Student: Here is the target, a YhbY family RNA-binding protein from a Myxococcales bacterium; the sequence may be one domain of it.
Target sequence: MAPSTKDLAGFQRRHLRKLAHSRKPIVFVGDAGVSDAVVAALDAALADHELVKVKLPGAEGKKALAAELAKRSSANLCGLVGHMAILFRPDPDESQIDLPTREN
The binder is an antibody Fv, with a heavy chain (H:) and a light chain (L:).
Starting design, heavy then light: VH: QVQLVQSGAEVKKPGASVKVSCKASGYNFNAPFLHWVRQAPGQGLEWMGETLVALGTPTYNEKFKGKATMTRDTSTSTAYMELSSLRSEDTAVYYCTIRITHEGDERYWGQGTLVTVSS VL: DIVMTQTPLSLSVTPGQPASISCRSSQSVVNIGVIIIIEWYLQKPGQSPKLLIYKNSRRASGVPDRFSGSGSGTDFTLKISRVEAEDVGVYYCFQKDDTPNTFGQGTKLEIK

A model of the two together, with the target as the first chain:
Amino acid sequence: MAPSTKDLAGFQRRHLRKLAHSRKPIVFVGDAGVSDAVVAALDAALADHELVKVKLPGAEGKKALAAELAKRSSANLCGLVGHMAILFRPDPDESQIDLPTREN
Amino acid sequence: QVQLVQSGAEVKKPGASVKVSCKASGYNFNAPFLHWVRQAPGQGLEWMGETLVALGTPTYNEKFKGKATMTRDTSTSTAYMELSSLRSEDTAVYYCTIRITHEGDERYWGQGTLVTVSS
Amino acid sequence: DIVMTQTPLSLSVTPGQPASISCRSSQSVVNIGVIIIIEWYLQKPGQSPKLLIYKNSRRASGVPDRFSGSGSGTDFTLKISRVEAEDVGVYYCFQKDDTPNTFGQGTKLEIK
Repeated sequence: MAPSTKDLAGFQRRHLRKLAHSRKPIVFVGDAGVSDAVVAALDAALADHELVKVKLPGAEGKKALAAELAKRSSANLCGLVGHMAILFRPDPDESQIDLPTREN
Repeated sequence: QVQLVQSGAEVKKPGASVKVSCKASGYNFNAPFLHWVRQAPGQGLEWMGETLVALGTPTYNEKFKGKATMTRDTSTSTAYMELSSLRSEDTAVYYCTIRITHEGDERYWGQGTLVTVSS
Repeated sequence: DIVMTQTPLSLSVTPGQPASISCRSSQSVVNIGVIIIIEWYLQKPGQSPKLLIYKNSRRASGVPDRFSGSGSGTDFTLKISRVEAEDVGVYYCFQKDDTPNTFGQGTKLEIK
């Protein structure tokens, strides 16, 4: 089954943003933008980690860059925090990250 | 099919450096992380680090920071690990390895490169 | 660092008898919410390691069904229902969810 692009509930995205707080970005978008190399790197990172922070080069166009990253990696955009895009793509068979099923 | 072919055995003196190569074929070189694992004679496996191949970004086991430098060349589909300031305790077999998840988890290993450091 | 502790470190088994290898991780979760899962490898004499089990319990391609993995949290087990001569080697558990990734110390399986 392909990686899910299903909508997450707002409380689920909040949970994932909280979980990502302590994580370091491992993918960096440079001046060339969302190149094929960046997408390949993000895909590898999502396959290994499911929840990934991507550092964006600056404030200009960060929403568009984040949306492009999510689309091209078939990941959920959980949010933008500063210049960090938080992306989630769970393993289709068995995810290591439990999502809340209720708002708390 | 999927192959990781490593450079041949090396004999070095203490203080020298060595660069081990790992040439990949049969898969998209940029798709997975590439990992380095060592095994000292008679000892267990020890993870040294990995390269995010698409960007060339390494992540090191802290134990090997300053010792190991992991790079890659996408034009030749080859990963490298350079070990500097060699000591006798760096004598080991060094493996490159990848995981491919297309049709279940598949793990492929290079044949290993013996690096012997002796005075 | 997540420490993976294997027991026993050495195992001598009569052919046809079962074998069980335990692996215990020092943590069950990396950062809040990431559940640790493990792999099992066999390294036969003179060979590169080979994947036996991934995601705690799934057999890799070509692995006989006499091998099974189980466990969750901090306690994981590899079982061989009937040991054969070809099963000789060193078994390692491995976690890849935290940096550094870490192997157990290895369990040497011999035929007696």
Which part of the target is involved, and what kind of evidence do we have?

Tutor: The site has two parts. One is a helical face rich in small residues, with the target's Leu19, Ala37, Val38, Ala40, Ala41, Ala44, Ala45 and Asp48, next to Val27 and Phe28 on strands. The other is made of loops, with Arg23, Ile26, Asp91, Asp93, Gln96 and Ile97. Binder residues are numbered straight along each chain, not by an antibody scheme. Every structure here is computed, and every outcome is a predicted change in binding that nobody has measured. Whether any of these designs really binds is unknown. The starting design doesn't even have a pose the prediction is sure of, so at first we can't say which residues touch what.

Student: The first candidate is H:Ala54Ile/Leu55Ile, two neighbours in the second heavy-chain loop, CDR-H2. What happens?

Tutor: It is a poorer predicted binder than the starting design, which stays the current lead. Neither version has a reliable pose, so contacts can't explain the drop. Ile is much bulkier than Ala, while Leu to Ile only changes the shape of a greasy side chain. The extra bulk at 54 may be what hurts, but the two edits come together and the blame can't be divided.

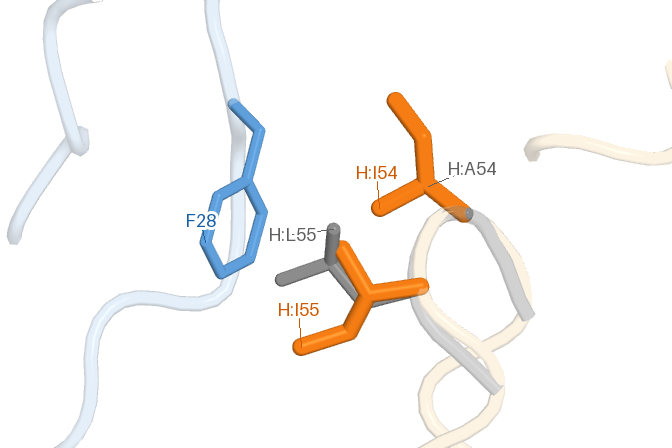
H:Ala54Ile/Leu55Ile near the target's Phe28, with the old side chains in gray, the new ones in orange and the target in blue. These views use one predicted model apiece and draw its polar contacts as dashes; a bond that most other predictions lack is treated as absent in the text.

Student: Next is L:Arg58Lys, in the second light-chain loop, CDR-L2. It swaps one positive side chain for another. Does that matter?

Tutor: Yes, the predicted effect is positive, and the candidate becomes the current lead, carrying L:Lys58 forward. The interface can now be read with confidence. In it, L:Lys58 only grazes the target's Glu94. A positive side chain suits an acidic neighbour, but Arg offers that charge too, and its own contacts were never resolved. Why Lys does better stays open.

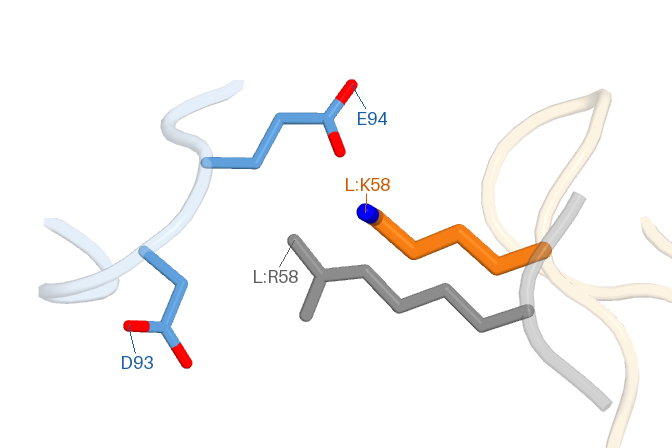
L:Arg58Lys beside the target's Asp93 and Glu94.

Student: Now H:Phe33Ile/Leu52Glu. Position 33 is in the first heavy-chain loop, CDR-H1, and 52 is in CDR-H2.

Tutor: This one is a much poorer predicted binder, and the current lead stays. In the lead, H:Phe33 lies against the target's Ala44, Ala45 and Asp48, and H:Leu52 rests on Ala41. With both edits in place, neither contact can be seen with confidence. The likely reason is that a charged Glu is a bad match for a greasy patch of alanines, while Ile gives up the broad aromatic ring of Phe. This candidate alone can't say how much each edit costs.

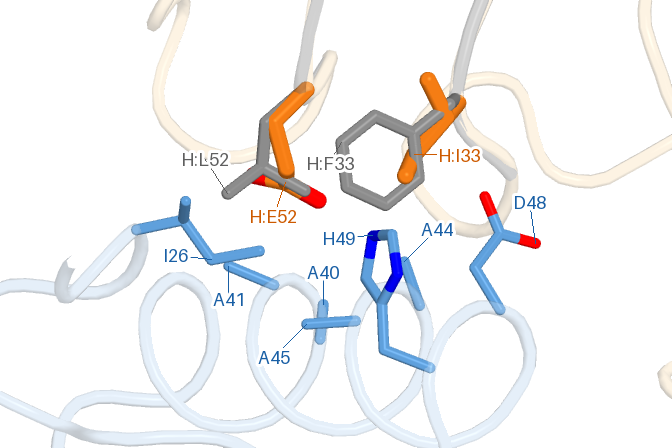
H:Phe33Ile/Leu52Glu, with the target's Ala41, Ala44, Ala45 and Asp48 among the residues drawn.

Student: H:Asn30Asp is also in CDR-H1. It keeps nearly the same size but adds a negative charge.

Tutor: It is expected to hurt badly, so the current lead is unchanged. H:Asn30 has only a slight contact with the target's Ala40, and with Asp even that is no longer resolved. Losing so light a touch hardly accounts for so large a drop. The new charge is the obvious difference, and it may be unwelcome near a site that already contains the acidic Asp48, but that is a guess.

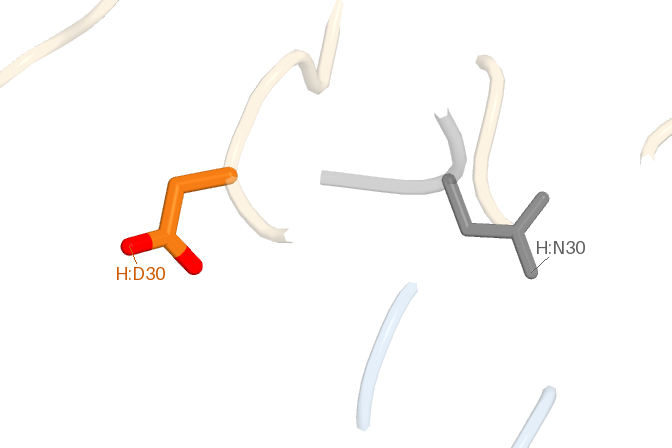
H:Asn30Asp, with no target residue close enough to be drawn.

Student: What about H:Thr101Val, in the third heavy-chain loop, CDR-H3? It trades a polar side chain for a greasy one of similar size.

Tutor: The prediction hardly moves, and the current lead stays as it is. Neither Thr nor Val at 101 keeps any lasting contact with the target. That probably explains the indifference: a side chain that doesn't meet the target has little direct say in the interface.

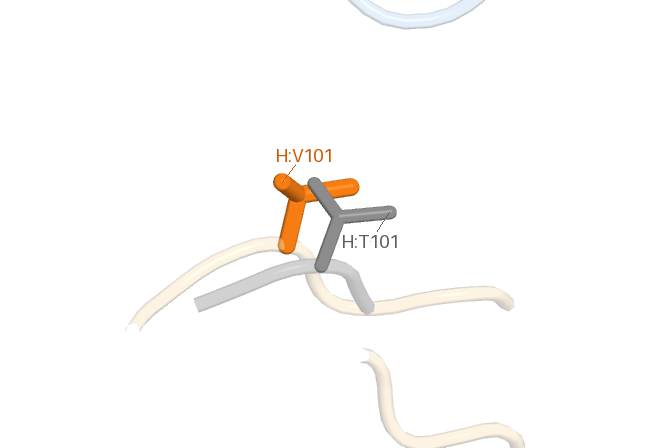
H:Thr101Val, with no target residue close enough to be drawn.

Student: L:Asn31Leu is in the first light-chain loop, CDR-L1. It replaces a polar side chain with a greasy one.

Tutor: It makes a poorer predicted binder, and the edit is dropped. In the current lead, L:Asn31 forms a hydrogen bond with the target's Ser22. Leu has no polar group in its side chain to replace that bond, which is the likely reason for the loss. The pose around Leu31 is also too uncertain to show any new contact.

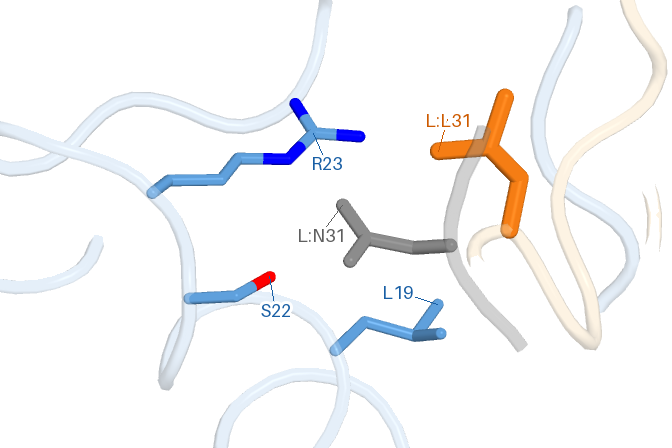
L:Asn31Leu near the target's Leu19, Ser22 and Arg23.

Student: L:Lys55Arg, in CDR-L2, is another swap between positive residues, this time from Lys to Arg.

Tutor: The predicted effect is negative, so L:Lys55 remains in the current lead. There it makes a salt bridge with the target's Asp91, positive against negative. Arg carries the same charge, yet its contacts can't be placed with confidence. Charge alone therefore doesn't seem to be enough here, and the larger, differently shaped head of Arg may fit less well.

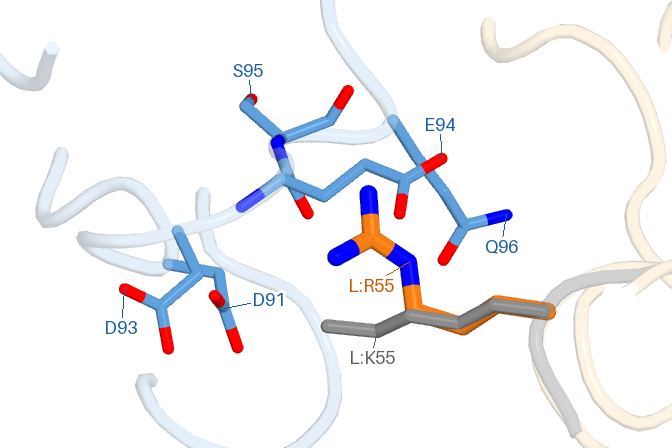
L:Lys55Arg near the target's Asp91, Asp93 and Gln96.

Student: The next candidate touches both chains: H:Arg99Asn in CDR-H3 and L:Asp97Glu in the third light-chain loop, CDR-L3.

Tutor: It is a far poorer predicted binder than the current lead, which holds. In the lead, H:Arg99 makes a salt bridge with the target's Asp48, and L:Asp97 makes a hydrogen bond with Gln96. Neither is confidently seen after the change. Asn has no charge with which to answer Asp48. Glu keeps the charge of Asp but is longer, which may upset a close fit. The edits are only tried together, so their shares of the damage are unknown.

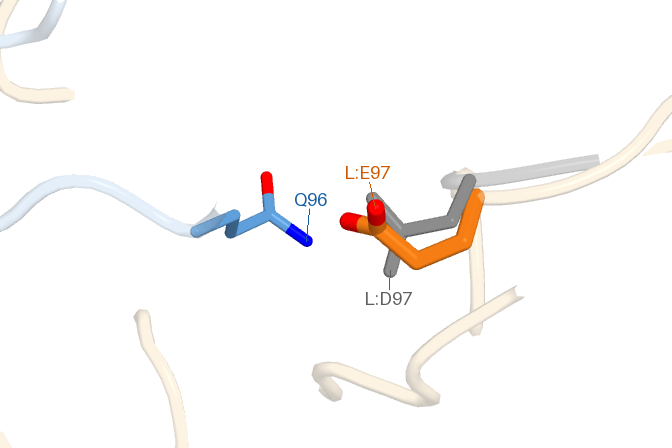
L:Asp97Glu, from the candidate that also carries H:Arg99Asn, beside the target's Gln96.

Student: H:Ala31Thr is in CDR-H1, next to position 30. It makes a small side chain larger and more polar.

Tutor: That is expected to hurt, and the current lead keeps H:Ala31. The Ala lightly touches the target's Ala40 and Ala44, small residues on the helical face. With Thr, no dependable contact remains. The added size and polarity probably sit poorly against such a small, greasy surface.

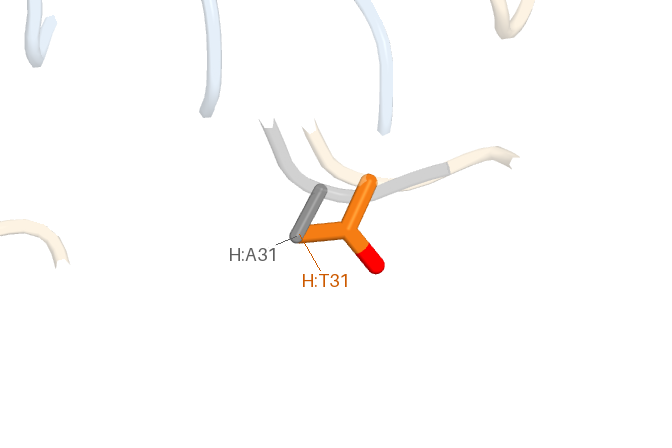
H:Ala31Thr, with no target residue close enough to be drawn.

Student: Back to CDR-L1 for L:Asn31Tyr. Unlike Leu, Tyr does have a polar group, along with a large ring.

Tutor: Even so, it gives a poorer predicted binder, and L:Asn31 stays in the current lead. The hydrogen bond with the target's Ser22 is again missing from any pose we can trust. Taken with the Leu result, this suggests that the position needs a polar group on a side chain about the size of Asn; Tyr may simply be too big.

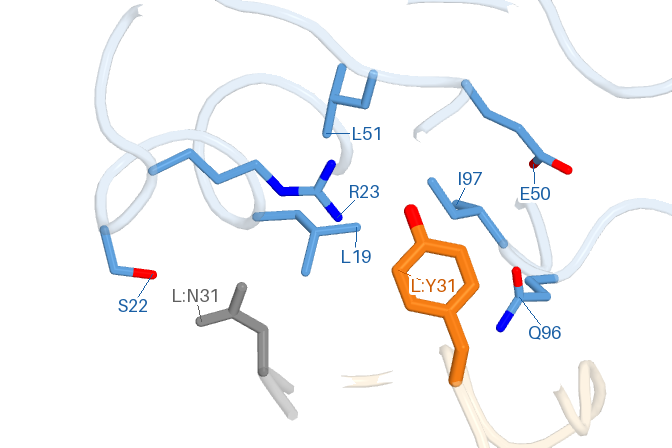
L:Asn31Tyr, with the target's Leu19, Ser22, Arg23 and Gln96 among the residues drawn.

Student: Now H:Leu52Ile on its own, in CDR-H2. Both residues are greasy and the same size.

Tutor: Gentle as it looks, the predicted effect is strongly negative, and the current lead is kept. H:Leu52 packs against the target's Ala41, and that contact is not recovered with Ile. Since greasiness and size barely change, the shape of the side chain is the likeliest cause: Ile branches closer to the backbone than Leu does. It also shows that position 52 is sensitive by itself, without any change at H:Phe33.

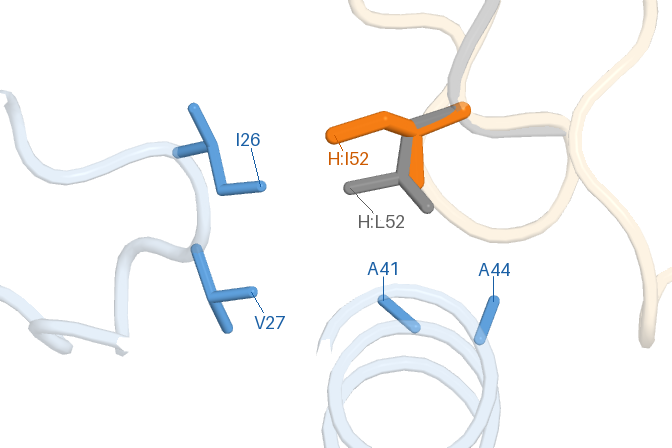
H:Leu52Ile near the target's Ile26, Val27, Ala41 and Ala44.

Student: H:Ala54Thr returns to position 54, this time without a change at 55.

Tutor: It is a much poorer predicted binder, so the current lead keeps H:Ala54. Now that the pose can be read, we see that this Ala packs on the target's Ala40 and Ala41. With Thr the contact is lost from view. Small against small seems to be what allows the surfaces to come close, and a bulkier side chain probably gets in the way. The earlier pair, with Ile at 54, is consistent with that.

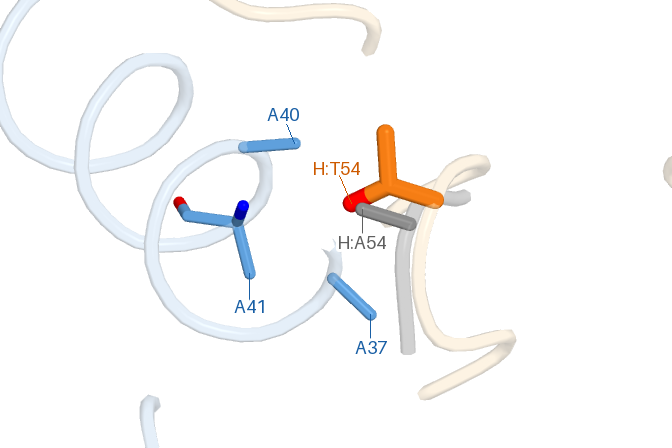
H:Ala54Thr facing the target's Ala37, Ala40 and Ala41.

Student: L:Ile32Gly/Ile35Thr changes two greasy residues in CDR-L1, one to no side chain at all and one to a polar side chain.

Tutor: The candidate is a far better predicted binder and becomes the current lead, so L:Gly32 and L:Thr35 are carried forward with L:Lys58. L:Ile32 brushes the target's Lys18 and Leu19; Gly still brushes Leu19. At 35, the backbone of Ile already bonds to the target's Gln96, and with Thr there is a hydrogen bond between the two backbones as well. One plausible reading is that trimming greasy bulk lets the loop settle better against Gln96. The edits aren't separated, so neither earns the credit alone.

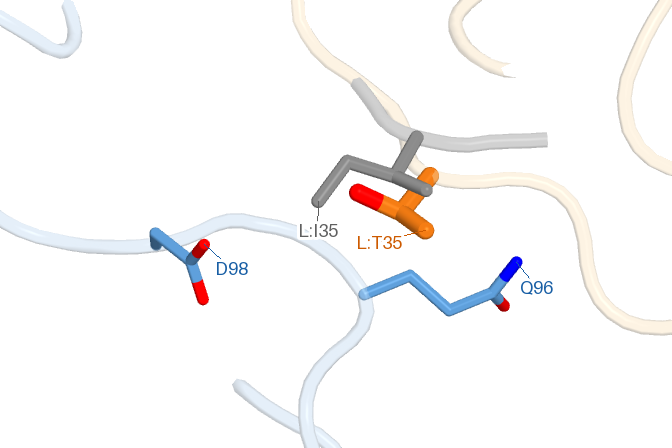
L:Ile35Thr, from the candidate that also carries L:Ile32Gly, near the target's Gln96 and Asp98.

Student: H:Leu52His puts a polar ring at position 52. How does it compare with this new lead?

Tutor: It is much poorer in predicted binding, and the current lead stands. As before, H:Leu52 packs on the target's Ala41, and the replacement shows no trustworthy contact. His is more polar than Leu and differently shaped, so it likely suits this greasy spot badly. Glu, Ile and His have now all gone with large predicted losses, though Glu came with a second edit.

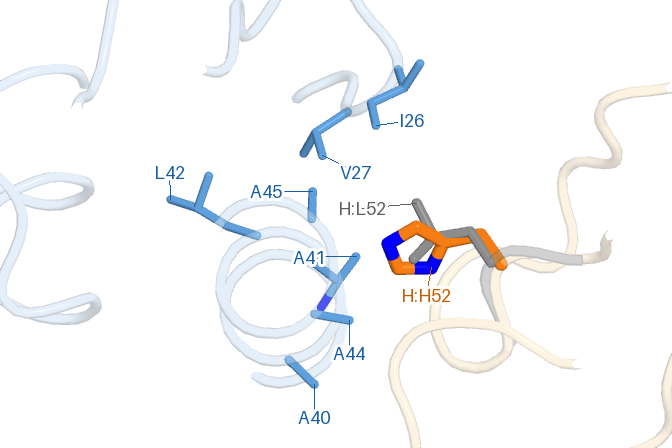
H:Leu52His, with the target's Val27, Ala41, Ala44 and Ala45 among the residues drawn.

Student: L:Ile37Pro is in CDR-L1, two places after the new Thr.

Tutor: It is expected to hurt a great deal, so L:Ile37 stays in the current lead. That Ile packs on the target's Gln96, a contact no longer resolved with Pro. Pro is smaller and stiffens the backbone, so it may both shrink the contact and disturb a loop that relies on its backbone nearby.

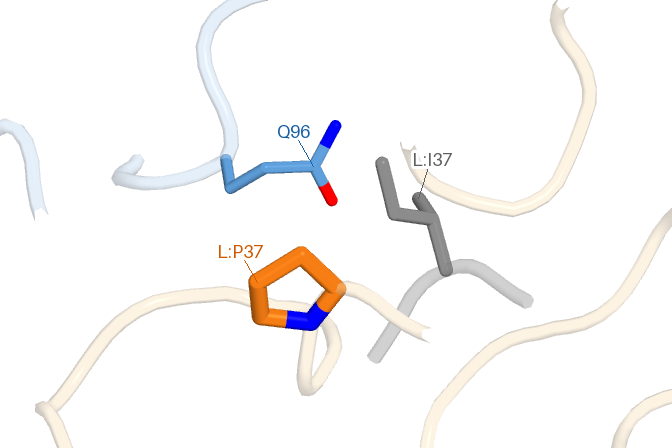
L:Ile37Pro beside the target's Gln96.

Student: And its neighbour, L:Ile36Leu? Again it is one greasy residue for another.

Tutor: Here the swap is expected to help, and L:Leu36 joins the current lead. The contacts don't tell us why: both Ile and Leu make only a faint contact with the target's Gln96. Size and greasiness are nearly equal, so a subtle difference in shape is the most one can suggest.

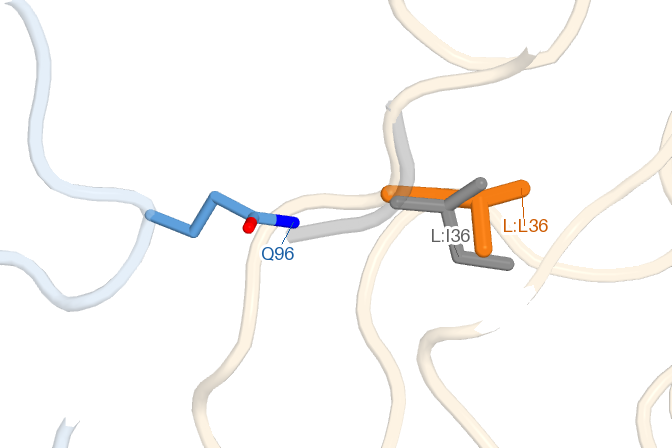
L:Ile36Leu beside the target's Gln96.

Student: H:Gly104Arg, in CDR-H3, goes from no side chain to a long, positive one.

Tutor: The candidate is about level with the current lead, which is retained. Neither residue settles against the target. Adding a positive charge does little, it seems, when it has no acidic partner within reach.

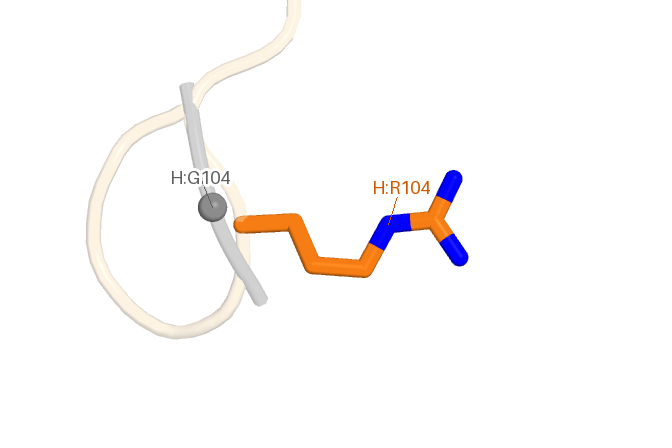
H:Gly104Arg, with no target residue close enough to be drawn.

Student: L:Gly33Ser, in CDR-L1, adds a small polar side chain between Gly32 and Val34.

Tutor: It is a poorer predicted binder, and the current lead remains. L:Gly33 lightly touches the target's Leu19, Gln96 and Ile97. Ser packs more firmly on Leu19, but the touches on Gln96 and Ile97 are no longer seen. More contact in one place doesn't make up for it, perhaps because even a small side chain is too much in this tight spot.

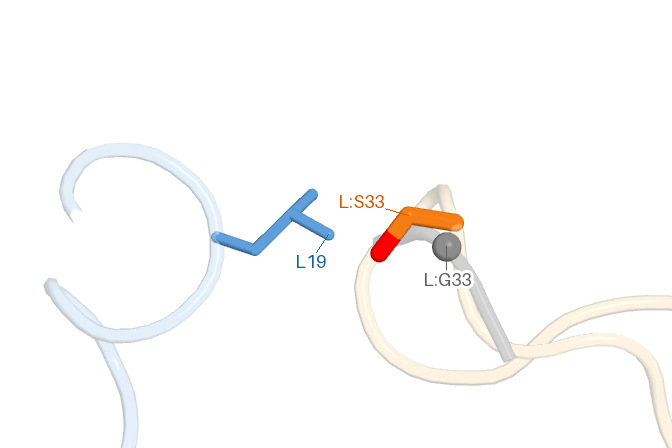
L:Gly33Ser against the target's Leu19.

Student: So which design is the best overall, and how does it differ from the start?

Tutor: It is the starting design with L:Arg58Lys, L:Ile32Gly/Ile35Thr and L:Ile36Leu, all in the light chain. It is a far better predicted binder than the start, and its modelled interface is confident.
Final design, heavy then light: VH: QVQLVQSGAEVKKPGASVKVSCKASGYNFNAPFLHWVRQAPGQGLEWMGETLVALGTPTYNEKFKGKATMTRDTSTSTAYMELSSLRSEDTAVYYCTIRITHEGDERYWGQGTLVTVSS VL: DIVMTQTPLSLSVTPGQPASISCRSSQSVVNGGVTLIIEWYLQKPGQSPKLLIYKNSKRASGVPDRFSGSGSGTDFTLKISRVEAEDVGVYYCFQKDDTPNTFGQGTKLEIK

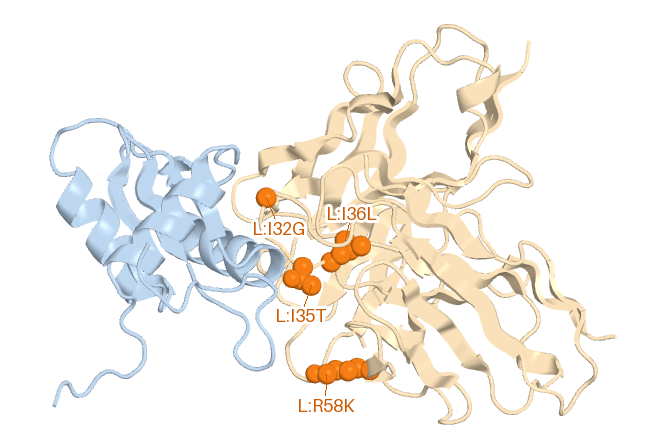
The whole final complex, with the target in pale blue, the binder in pale orange and the side chains that differ from the start as orange spheres.

Student: What does this target want from a binder, then?

Tutor: On the helical face, the predictions favor greasy side chains that fit closely. H:Leu52 on Ala41 is the clearest case, since even Ile is expected to cost a lot. H:Ala54 should stay small against Ala40 and Ala41, and H:Ala31 seems to follow the same rule. H:Phe33 offers an aromatic ring to Ala44, Ala45 and Asp48, but it was only changed along with Leu52, so its own weight is unproven. H:Leu55 packs on Val27, Ala37, Val38 and Ala41, and was likewise never tested alone.

The target's acids call for positive partners: H:Arg99 for Asp48 and L:Lys55 for Asp91. At 55, Lys is preferred over Arg; at H:99, the evidence comes from a double edit. H:Glu50 sits close to Asp48 with the same charge, a possible weakness that no candidate explores.

Around Gln96, the light chain works through backbone bonding at L:Thr35, packing by L:Ile37 and L:Val34, and a hydrogen bond from L:Asp97. L:Gly33 is best left without a side chain, and L:Asn31 should keep its polar link to Ser22.

What the predictions advise against is bulk at H:54, a polar or reshaped side chain at H:52, a negative charge at H:30 and Pro at L:37. Positions that don't reach the target, such as H:101 and H:104, offer little to gain from the edits tried.